Q: The target is a bacterial coiled coil domain-containing protein, and a tryptophan on one of its helices stands out, with several binder side chains gathered around its ring.

The target sequence is: MSMKEAYEQKLQAQLDEWNAEIDKLKAKANGADADRKIEYEKKIDELQSMQETASKKLNELKDASDDAWKDLKAGIESAWDSMDSALKSATSRFK

The starting minibinder, of 92 residues, is: SPSIMGEIYALYNLLRLSKQFLEAISEGKKSGLTMAELIARPRAALDESARDVEEHRDEMSPEDVAAQEAFLARQRAILDEKEEEDRRERAQ

In silico complex, binder last:
């Protein structure tokens, strides 16, 4: 597995986890009172659209060169580590 | 625990930054770009997220705000260091 393929799989897994978090937020919004429910649902729909857009862009990058991945690797690794930590913190709250 | 709004804005920040890194990787297929050009989209995403945190500070707990500010500061420092490394290499 190339370094590019490993990062693609890691990013895809992260996007899938965030999609699951969005689904959990939908469930929380359904439990809110009526006036807050509408506000939360609108913002959650925006999150869903953003996740779909990021997922689509990741799929489009299958042909991107390894040089592009090397140039941005440090930024991606830091963003990845921070996102992974945030997700694990949120996930541990649901134990 | 994070409020619903805190979780929403945390995900906004993560998704916005992730999308702009993916856009930068896509643009990096073009040869000849400087590091400043490559990171312009992620840097703009960090600026937009900082504005969102300030505009919506009242909708989140202080802990949520602090966590988001720390995340944005860390990402900005990484981009700044990457650009500085490139500038030093070009000056040699």
């Amino acid at each position: 597995m190339s370094m590019k393929e490993a990062y693609e799989q890691k990013l895809q897994a992260q996007l899938d986890e965030w999609n699951a978090e969005i689904d959990k937020l939908k469930a929380k919004a359904n439990g809110a009172d009526a006036d807050r429910k509408i506000e939360y649902e609108k913002k959650i729909d925006e999150l869903q659209s953003m996740q779909e857009t990021a997922s689509k862009k990741l799929n489009e990058l299958k042909d991107a060169s390894d040089d592009a991945w090397k140039d941005l690797k440090a930024g991606i690794e830091s963003a990845w580590d921070s996102m992974d930590s945030a997700l694990k913190s949120a996930t541990s709250r649901f134990k | 625990s994070p409020s619903i709004m805190g979780e929403i804005y945390a995900l906004y920040n993560l998704l916005r930054l992730s999308k702009q890194f993916l856009e930068a990787i896509s643009e990096g297929k073009k040869s000849g770009l400087t590091m400043a050009e490559l990171i312009a989209r992620p840097r703009a995403a960090l600026d937009e997220s900082a504005r969102d945190v300030e505009e919506h500070r009242d909708e989140m707990s202080p802990e949520d705000v602090a966590a988001q500010e720390a995340f944005l500061a860390r990402q900005r420092a990484i981009l700044d260091e990457k650009e500085e490394e490139d500038r030093r290499e070009r000056a040699q």

How do they meet?

A: Mostly through the binder's first helix, which lies along the target's helices and covers that tryptophan, Trp18. All structures and effects here are computational predictions, judged at the interface rather than measured.

Q: What does the binder variant p.Ile4Val/p.Glu7Trp do? Early in helix 1, Ile4 rests on target Lys28 and Tyr40, while Glu7 touches target Leu25 and forms a salt bridge with Lys28.

A: It is predicted to bind more weakly than the start. No reliable pose emerges, so blaming the removal of the charge that pairs with Lys28 is only a guess.

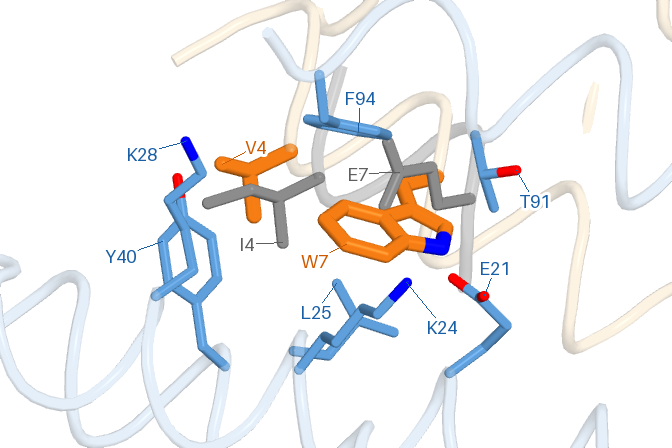
The mutations p.Ile4Val/p.Glu7Trp, old side chains gray and new ones orange, with target residues including Leu25, Lys28 and Tyr40 in blue. In every panel, a dashed line is a polar contact in that particular model; the text follows the consensus of the predictions, so the two can differ.

Q: And p.Ile8Leu/p.Ile25Met? In helix 1, Ile8 sits among target Leu25, Lys43, Ile44 and Leu47, and Ile25 among target Leu61, Trp69, Leu72 and Ile76.

A: Predicted affinity is lower than at the start, and the binder's placement is uncertain. Both replacements remain hydrophobic, so shape may matter in at least one of these pockets.

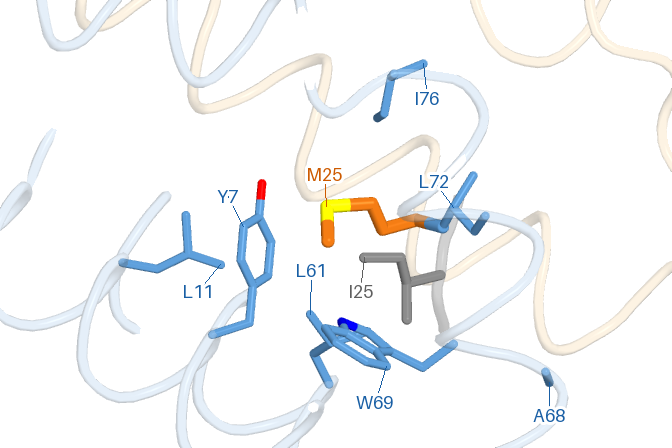
The mutation p.Ile25Met with target Leu61, Trp69, Leu72 and Ile76.

Q: What about p.Tyr12Met/p.Leu15Ile, midway along helix 1? Tyr12 hydrogen-bonds to target Glu46 and the Lys43 backbone, and lies against Leu47 and Met50. Leu15 touches target Trp18, Met50 and Gln51.

A: This variant is predicted to bind more tightly and becomes the best design so far. Met12 gives up the hydrogen bonds but keeps Leu47 and Met50, and Ile15 retains the leucine's partners. The new pair may fit this nonpolar stretch better, though neither can be credited alone.

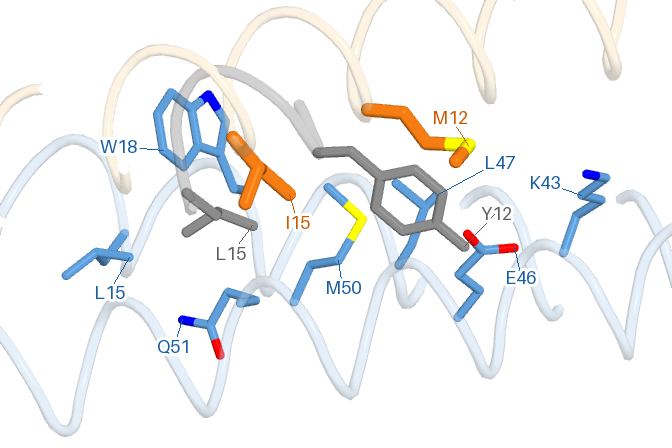
The mutations p.Tyr12Met/p.Leu15Ile with target Trp18, Glu46, Leu47 and Met50.

Q: On that background, how does p.Ser18Thr/p.Asp52Glu/p.Glu59Arg fare? Binder Ser18 touches target Trp18. In helix 2, Asp52 has no lasting contact, and Glu59 lies near the like-charged target Glu39.

A: It is computed to be favorable, so all three mutations join the best design so far. Thr18 reaches target Met83 as well as Trp18, Glu52 grazes target Lys43, and Arg59 forms a salt bridge with Glu39. Either the added methyl group or the relief of repulsion could contribute.

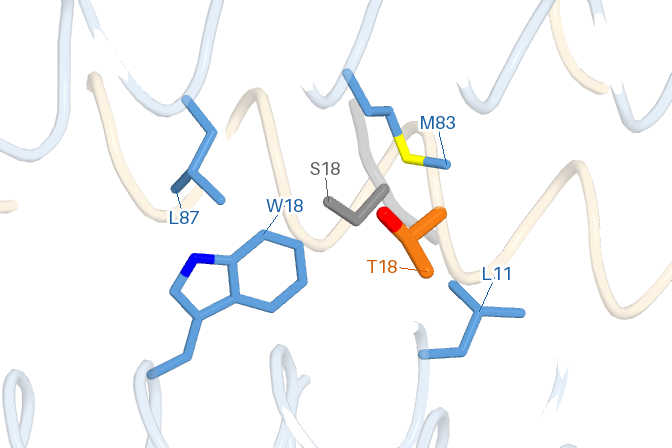
The mutation p.Ser18Thr with target Trp18 and Met83.

Q: What happens with p.Leu11Ile/p.Gln75Arg/p.Ile78Ala? Binder Leu11 nestles against target Trp18, Leu47 and Phe94. From helix 3, Gln75 hydrogen-bonds to target Ser82, which Ile78 also touches.

A: Predicted affinity is much lower. Ile11 keeps the same partners, while Arg75 trades the hydrogen bond for contact with target Ala86, and Ala78 hardly reaches Ser82. A looser hold by helix 3 is a plausible cause.

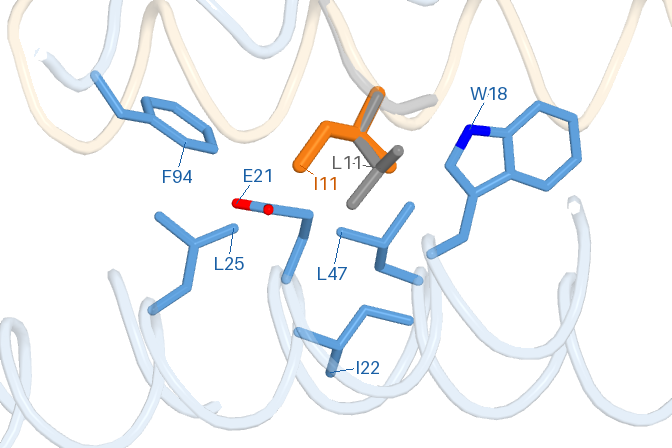
The mutation p.Leu11Ile with target Trp18, Leu47 and Phe94.

Q: And p.Leu11Ile/p.Arg59Glu, which changes that same leucine along with the arginine paired to target Glu39?

A: Predicted affinity is essentially unchanged, and neither mutation is kept. Ile11 touches target Trp18 and Leu47, and Glu59 again faces a like charge. Unless the effects cancel, the salt bridge matters little, and the previous variant probably suffers from its helix 3 changes.

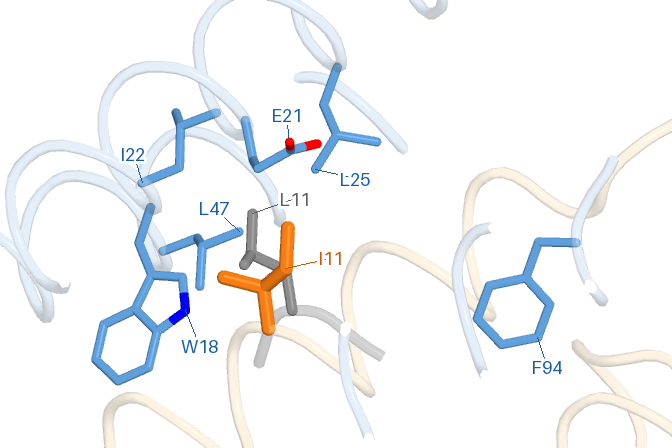
The mutation p.Leu11Ile with target Trp18, Leu25 and Leu47.

Q: What of p.Leu14Gln/p.Ile15Ala? In helix 1, Leu14 contacts target Trp18 and Ala90, and Ile15 now contacts target Trp18, Leu47, Met50 and Gln51.

A: It is predicted to bind far more weakly. Gln14 hydrogen-bonds to Trp18 and touches target Leu87, but Ala15 loses Leu47 and Gln51. Alanine may leave a hollow there, although this pair cannot separate the two effects.

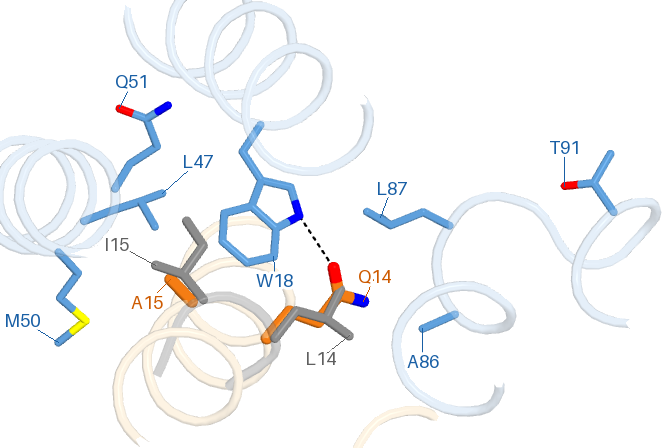
The mutations p.Leu14Gln/p.Ile15Ala with target Trp18, Leu47, Gln51 and Leu87.

Q: How about p.Pro2Glu/p.Glu23Asn/p.Arg74Tyr? Pro2, in the opening loop, touches target Arg93; Glu23, in helix 1, forms a salt bridge with target Lys57; and Arg74, in helix 3, hydrogen-bonds to target Ser85.

A: The set is computed to be about neutral and is not carried forward. Glu2 and Tyr74 make no persistent contact, and Asn23 only brushes Lys57, so the original interactions appear dispensable.

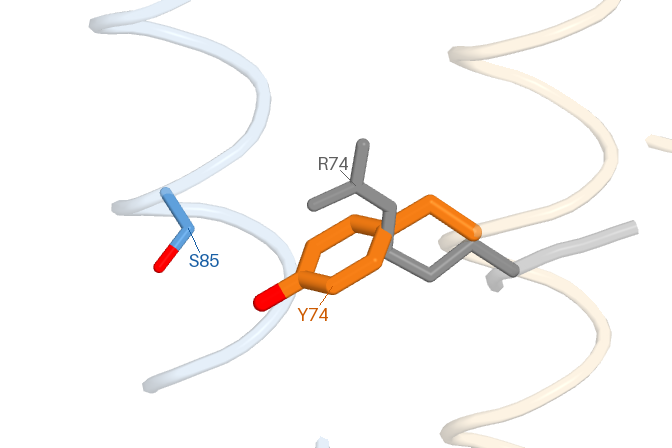
The mutation p.Arg74Tyr with target Ser85.

Q: And p.Arg74Phe/p.Lys82Gly? That replaces the same arginine, plus Lys82, which leans on target Ser78 from helix 3.

A: This pair is computed to be strongly unfavorable. The binder shifts, with Phe74 against target Ser82, Met83 and Ala86, and Gly82 just skimming target Gly75. Glycine may destabilize the helix, or phenylalanine may encourage a poorer placement.

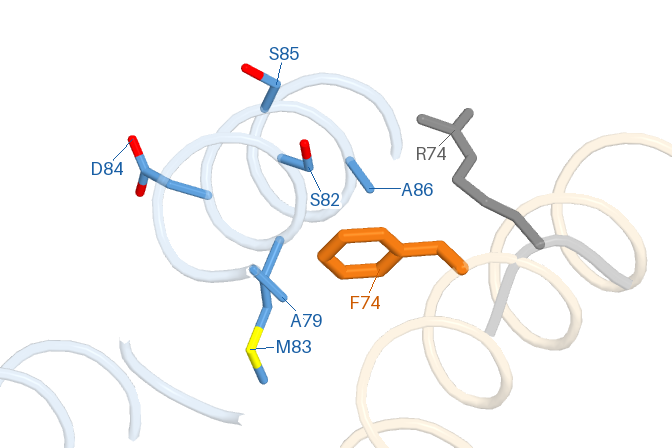
The mutation p.Arg74Phe with target Ser82, Met83 and Ala86.

Q: Back in helix 1, what does p.Leu11Asn/p.Ser26Tyr do? Leu11 meets target Trp18, Leu47 and Phe94, while Ser26 lightly touches target Lys57 and Leu61.

A: Predicted affinity is far lower. Asn11 retains only Leu47, and Tyr26 finds no stable partner. A small polar amide probably cannot replace leucine against the aromatic rings.

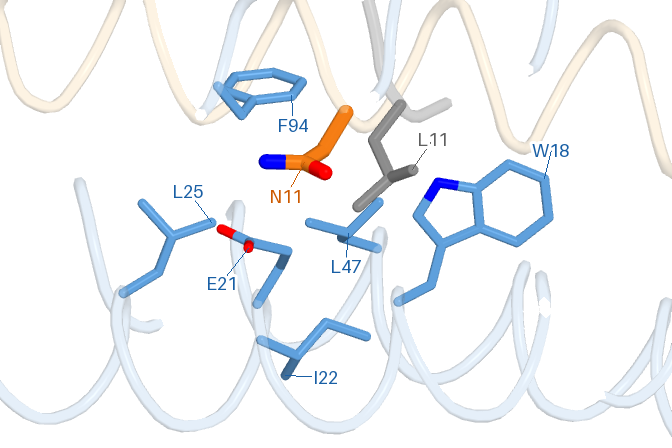
The mutation p.Leu11Asn with target Trp18, Leu47 and Phe94.

Q: What about p.Leu22Tyr/p.Lys29Arg, late in helix 1? Leu22 lies among target Ala54, Lys57, Leu58 and Leu61, and Lys29 touches target Ala68.

A: The variant is predicted to bind more weakly. Arg29 keeps Ala68, whereas Tyr22 leaves Ala54 and Lys57 and reaches the target's Leu11. Its larger, polar-tipped ring may suit this leucine-lined pocket less well.

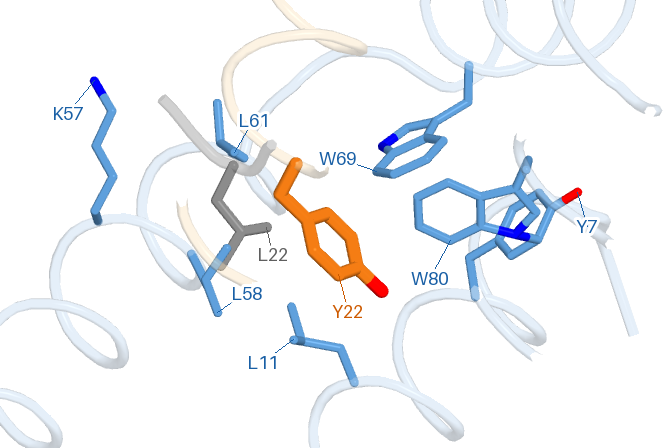
The mutation p.Leu22Tyr with target Leu11, Leu58 and Leu61.

Q: And p.Thr18Trp/p.Ala24Trp? Binder Thr18 sits against target Trp18 and Met83, while Ala24, on the same helix, has no regular partner.

A: It is computed to be highly unfavorable, with no trustworthy pose to inspect. Crowding is one possibility, since tryptophan needs much more room than threonine.

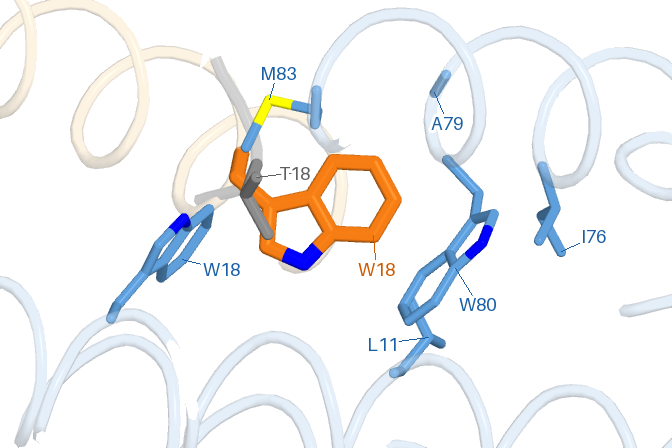
The mutation p.Thr18Trp with the target's Trp18, Trp80 and Met83.

Q: How does p.Ile15Pro/p.Ala24Ser/p.Ile78Leu turn out? Ile15 fills the space by target Trp18, Leu47, Met50 and Gln51, Ala24 lacks a steady contact, and Ile78 touches target Ser82.

A: Binding is predicted to be much weaker. The pose moves, Pro15 loses Met50 and Gln51, Ser24 stays unengaged, and Leu78 grazes target Ser78. Proline lacks the backbone hydrogen that helical bonding needs, so it may distort the main binding helix.

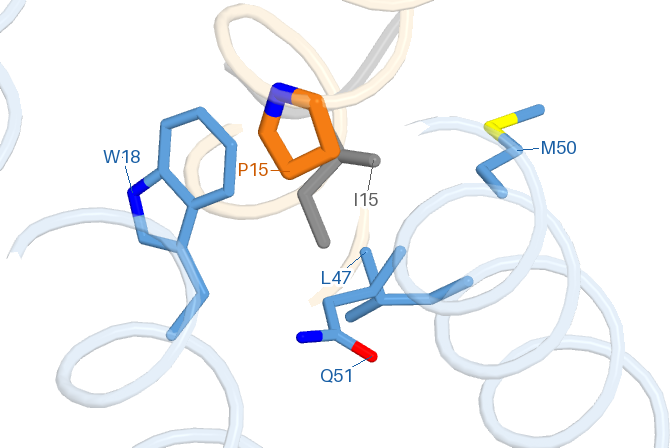
The mutation p.Ile15Pro with target Trp18, Leu47, Met50 and Gln51.

Q: What of p.Met12Lys/p.Ile15Ser, changing that isoleucine and the methionine lying on target Leu47 and Met50?

A: Predicted affinity is sharply lower. Lys12 forms a salt bridge with target Glu46 but sits near the positive target Lys43 and loses Met50. Ser15 keeps only target Trp18 and Met50. This stretch seems to prefer nonpolar bulk.

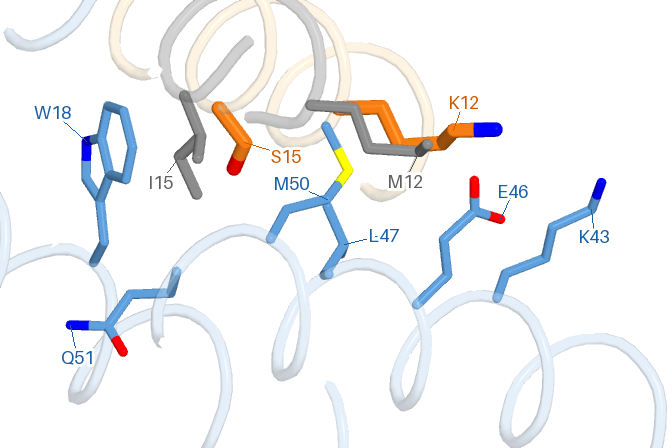
The mutations p.Met12Lys/p.Ile15Ser with target Trp18, Lys43, Glu46 and Met50.

Q: And p.Arg16Val/p.Ala24Glu/p.Lys82Leu? Arg16, in helix 1, lies on target Met50, Ala24 has no settled partner, and Lys82 meets target Ser78.

A: The combination is computed to be very unfavorable. Its pose is too uncertain for contacts to explain why.

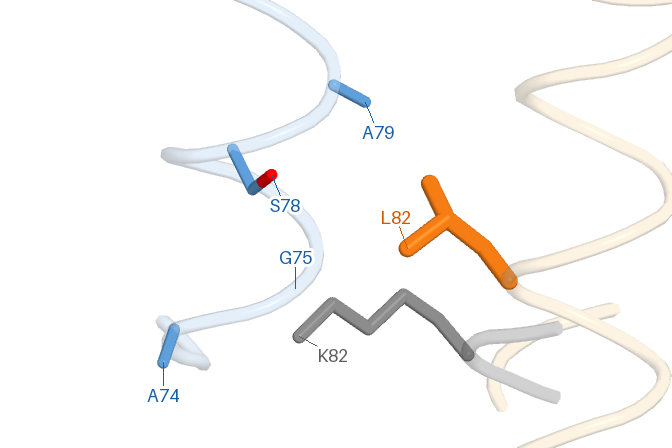
The mutation p.Lys82Leu with target Gly75, Ser78 and Ala79.

Q: What does p.Ile4Ser/p.Leu38Asp/p.Ile78His do? Ile4 touches target Lys28 and Tyr40, Leu38 in helix 2 covers target Gly75, and Ile78 meets target Ser82.

A: It is predicted to bind much more weakly. Ser4 loses Lys28, Asp38 stays against Gly75, and His78 hydrogen-bonds to the backbone of target Asp81 while touching Ser82 and Ser85. Lost hydrophobic packing, or a partly buried aspartate, may outweigh that new bond.

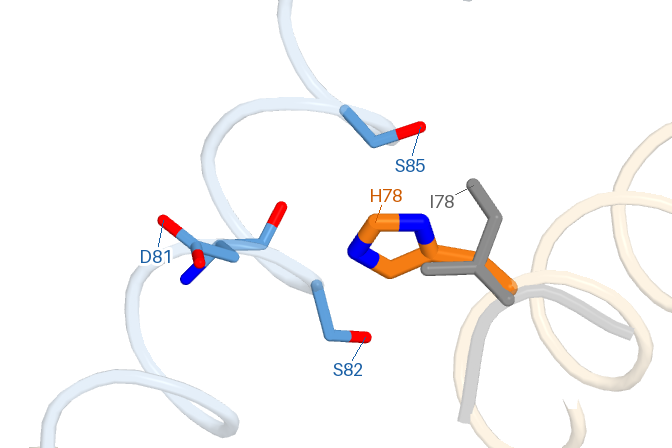
The mutation p.Ile78His, with the old binder laid onto the new pose, beside target Asp81, Ser82 and Ser85.

Q: And p.Leu14Gln/p.Leu38Phe? Leu14 contacts target Trp18 and Ala90, and Leu38 covers target Gly75.

A: Predicted affinity is higher, making this the best design so far. Gln14 hydrogen-bonds to target Trp18 and Thr91 and lies against Leu87, while Phe38 meets target Ile76. Satisfied polar groups and aromatic packing could both help. Since Gln14 also appears in the unfavorable variant with Ala15, alanine looks the likelier cause there.

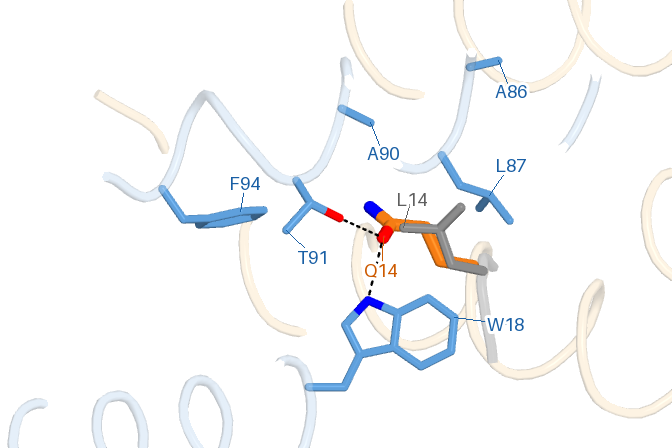
The mutation p.Leu14Gln with target Trp18, Leu87 and Thr91.

Q: Which design is best overall?

A: That one, which is predicted to bind far more tightly than the start. It carries p.Tyr12Met/p.Leu14Gln/p.Leu15Ile/p.Ser18Thr/p.Leu38Phe/p.Asp52Glu/p.Glu59Arg.

Its sequence is: SPSIMGEIYALMNQIRLTKQFLEAISEGKKSGLTMAEFIARPRAALDESAREVEEHRDRMSPEDVAAQEAFLARQRAILDEKEEEDRRERAQ

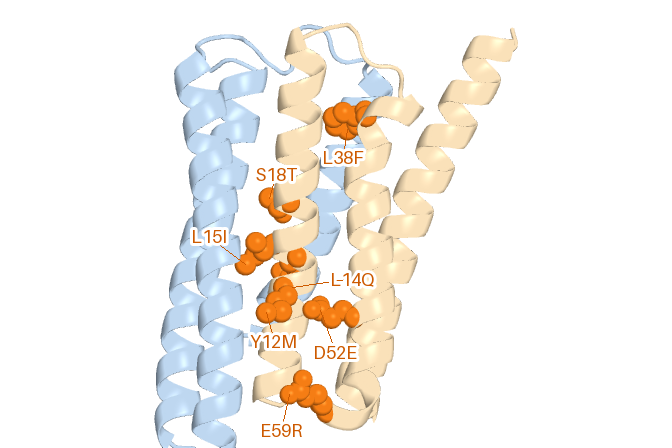
The final complex, target pale blue and binder pale orange, with side chains that differ from the start as orange spheres.

Q: So what does this target want from a binder?

A: The predictions favor an unbroken first helix with a mostly nonpolar face around target Trp18, Leu47 and Met50. On the binder, that means leucine or isoleucine at position 11, methionine at 12, isoleucine at 15 and a compact threonine at 18. Glutamine fits at 14, where it finds hydrogen-bond partners. Binder Ile4, Ile8, Leu22 and Ile25 extend that face, supported by Phe38 in helix 2 and Ile78 and Lys82 in helix 3. The salt bridges from binder positions 23 and 59 seem less important.

The predictions disfavor variants with small or polar residues at 11 or 15, proline or glycine within the helices, large aromatics at 18 or 22, lysine at 12 or aspartate at 38. Because every variant combines mutations, each of these single-position preferences remains an inference.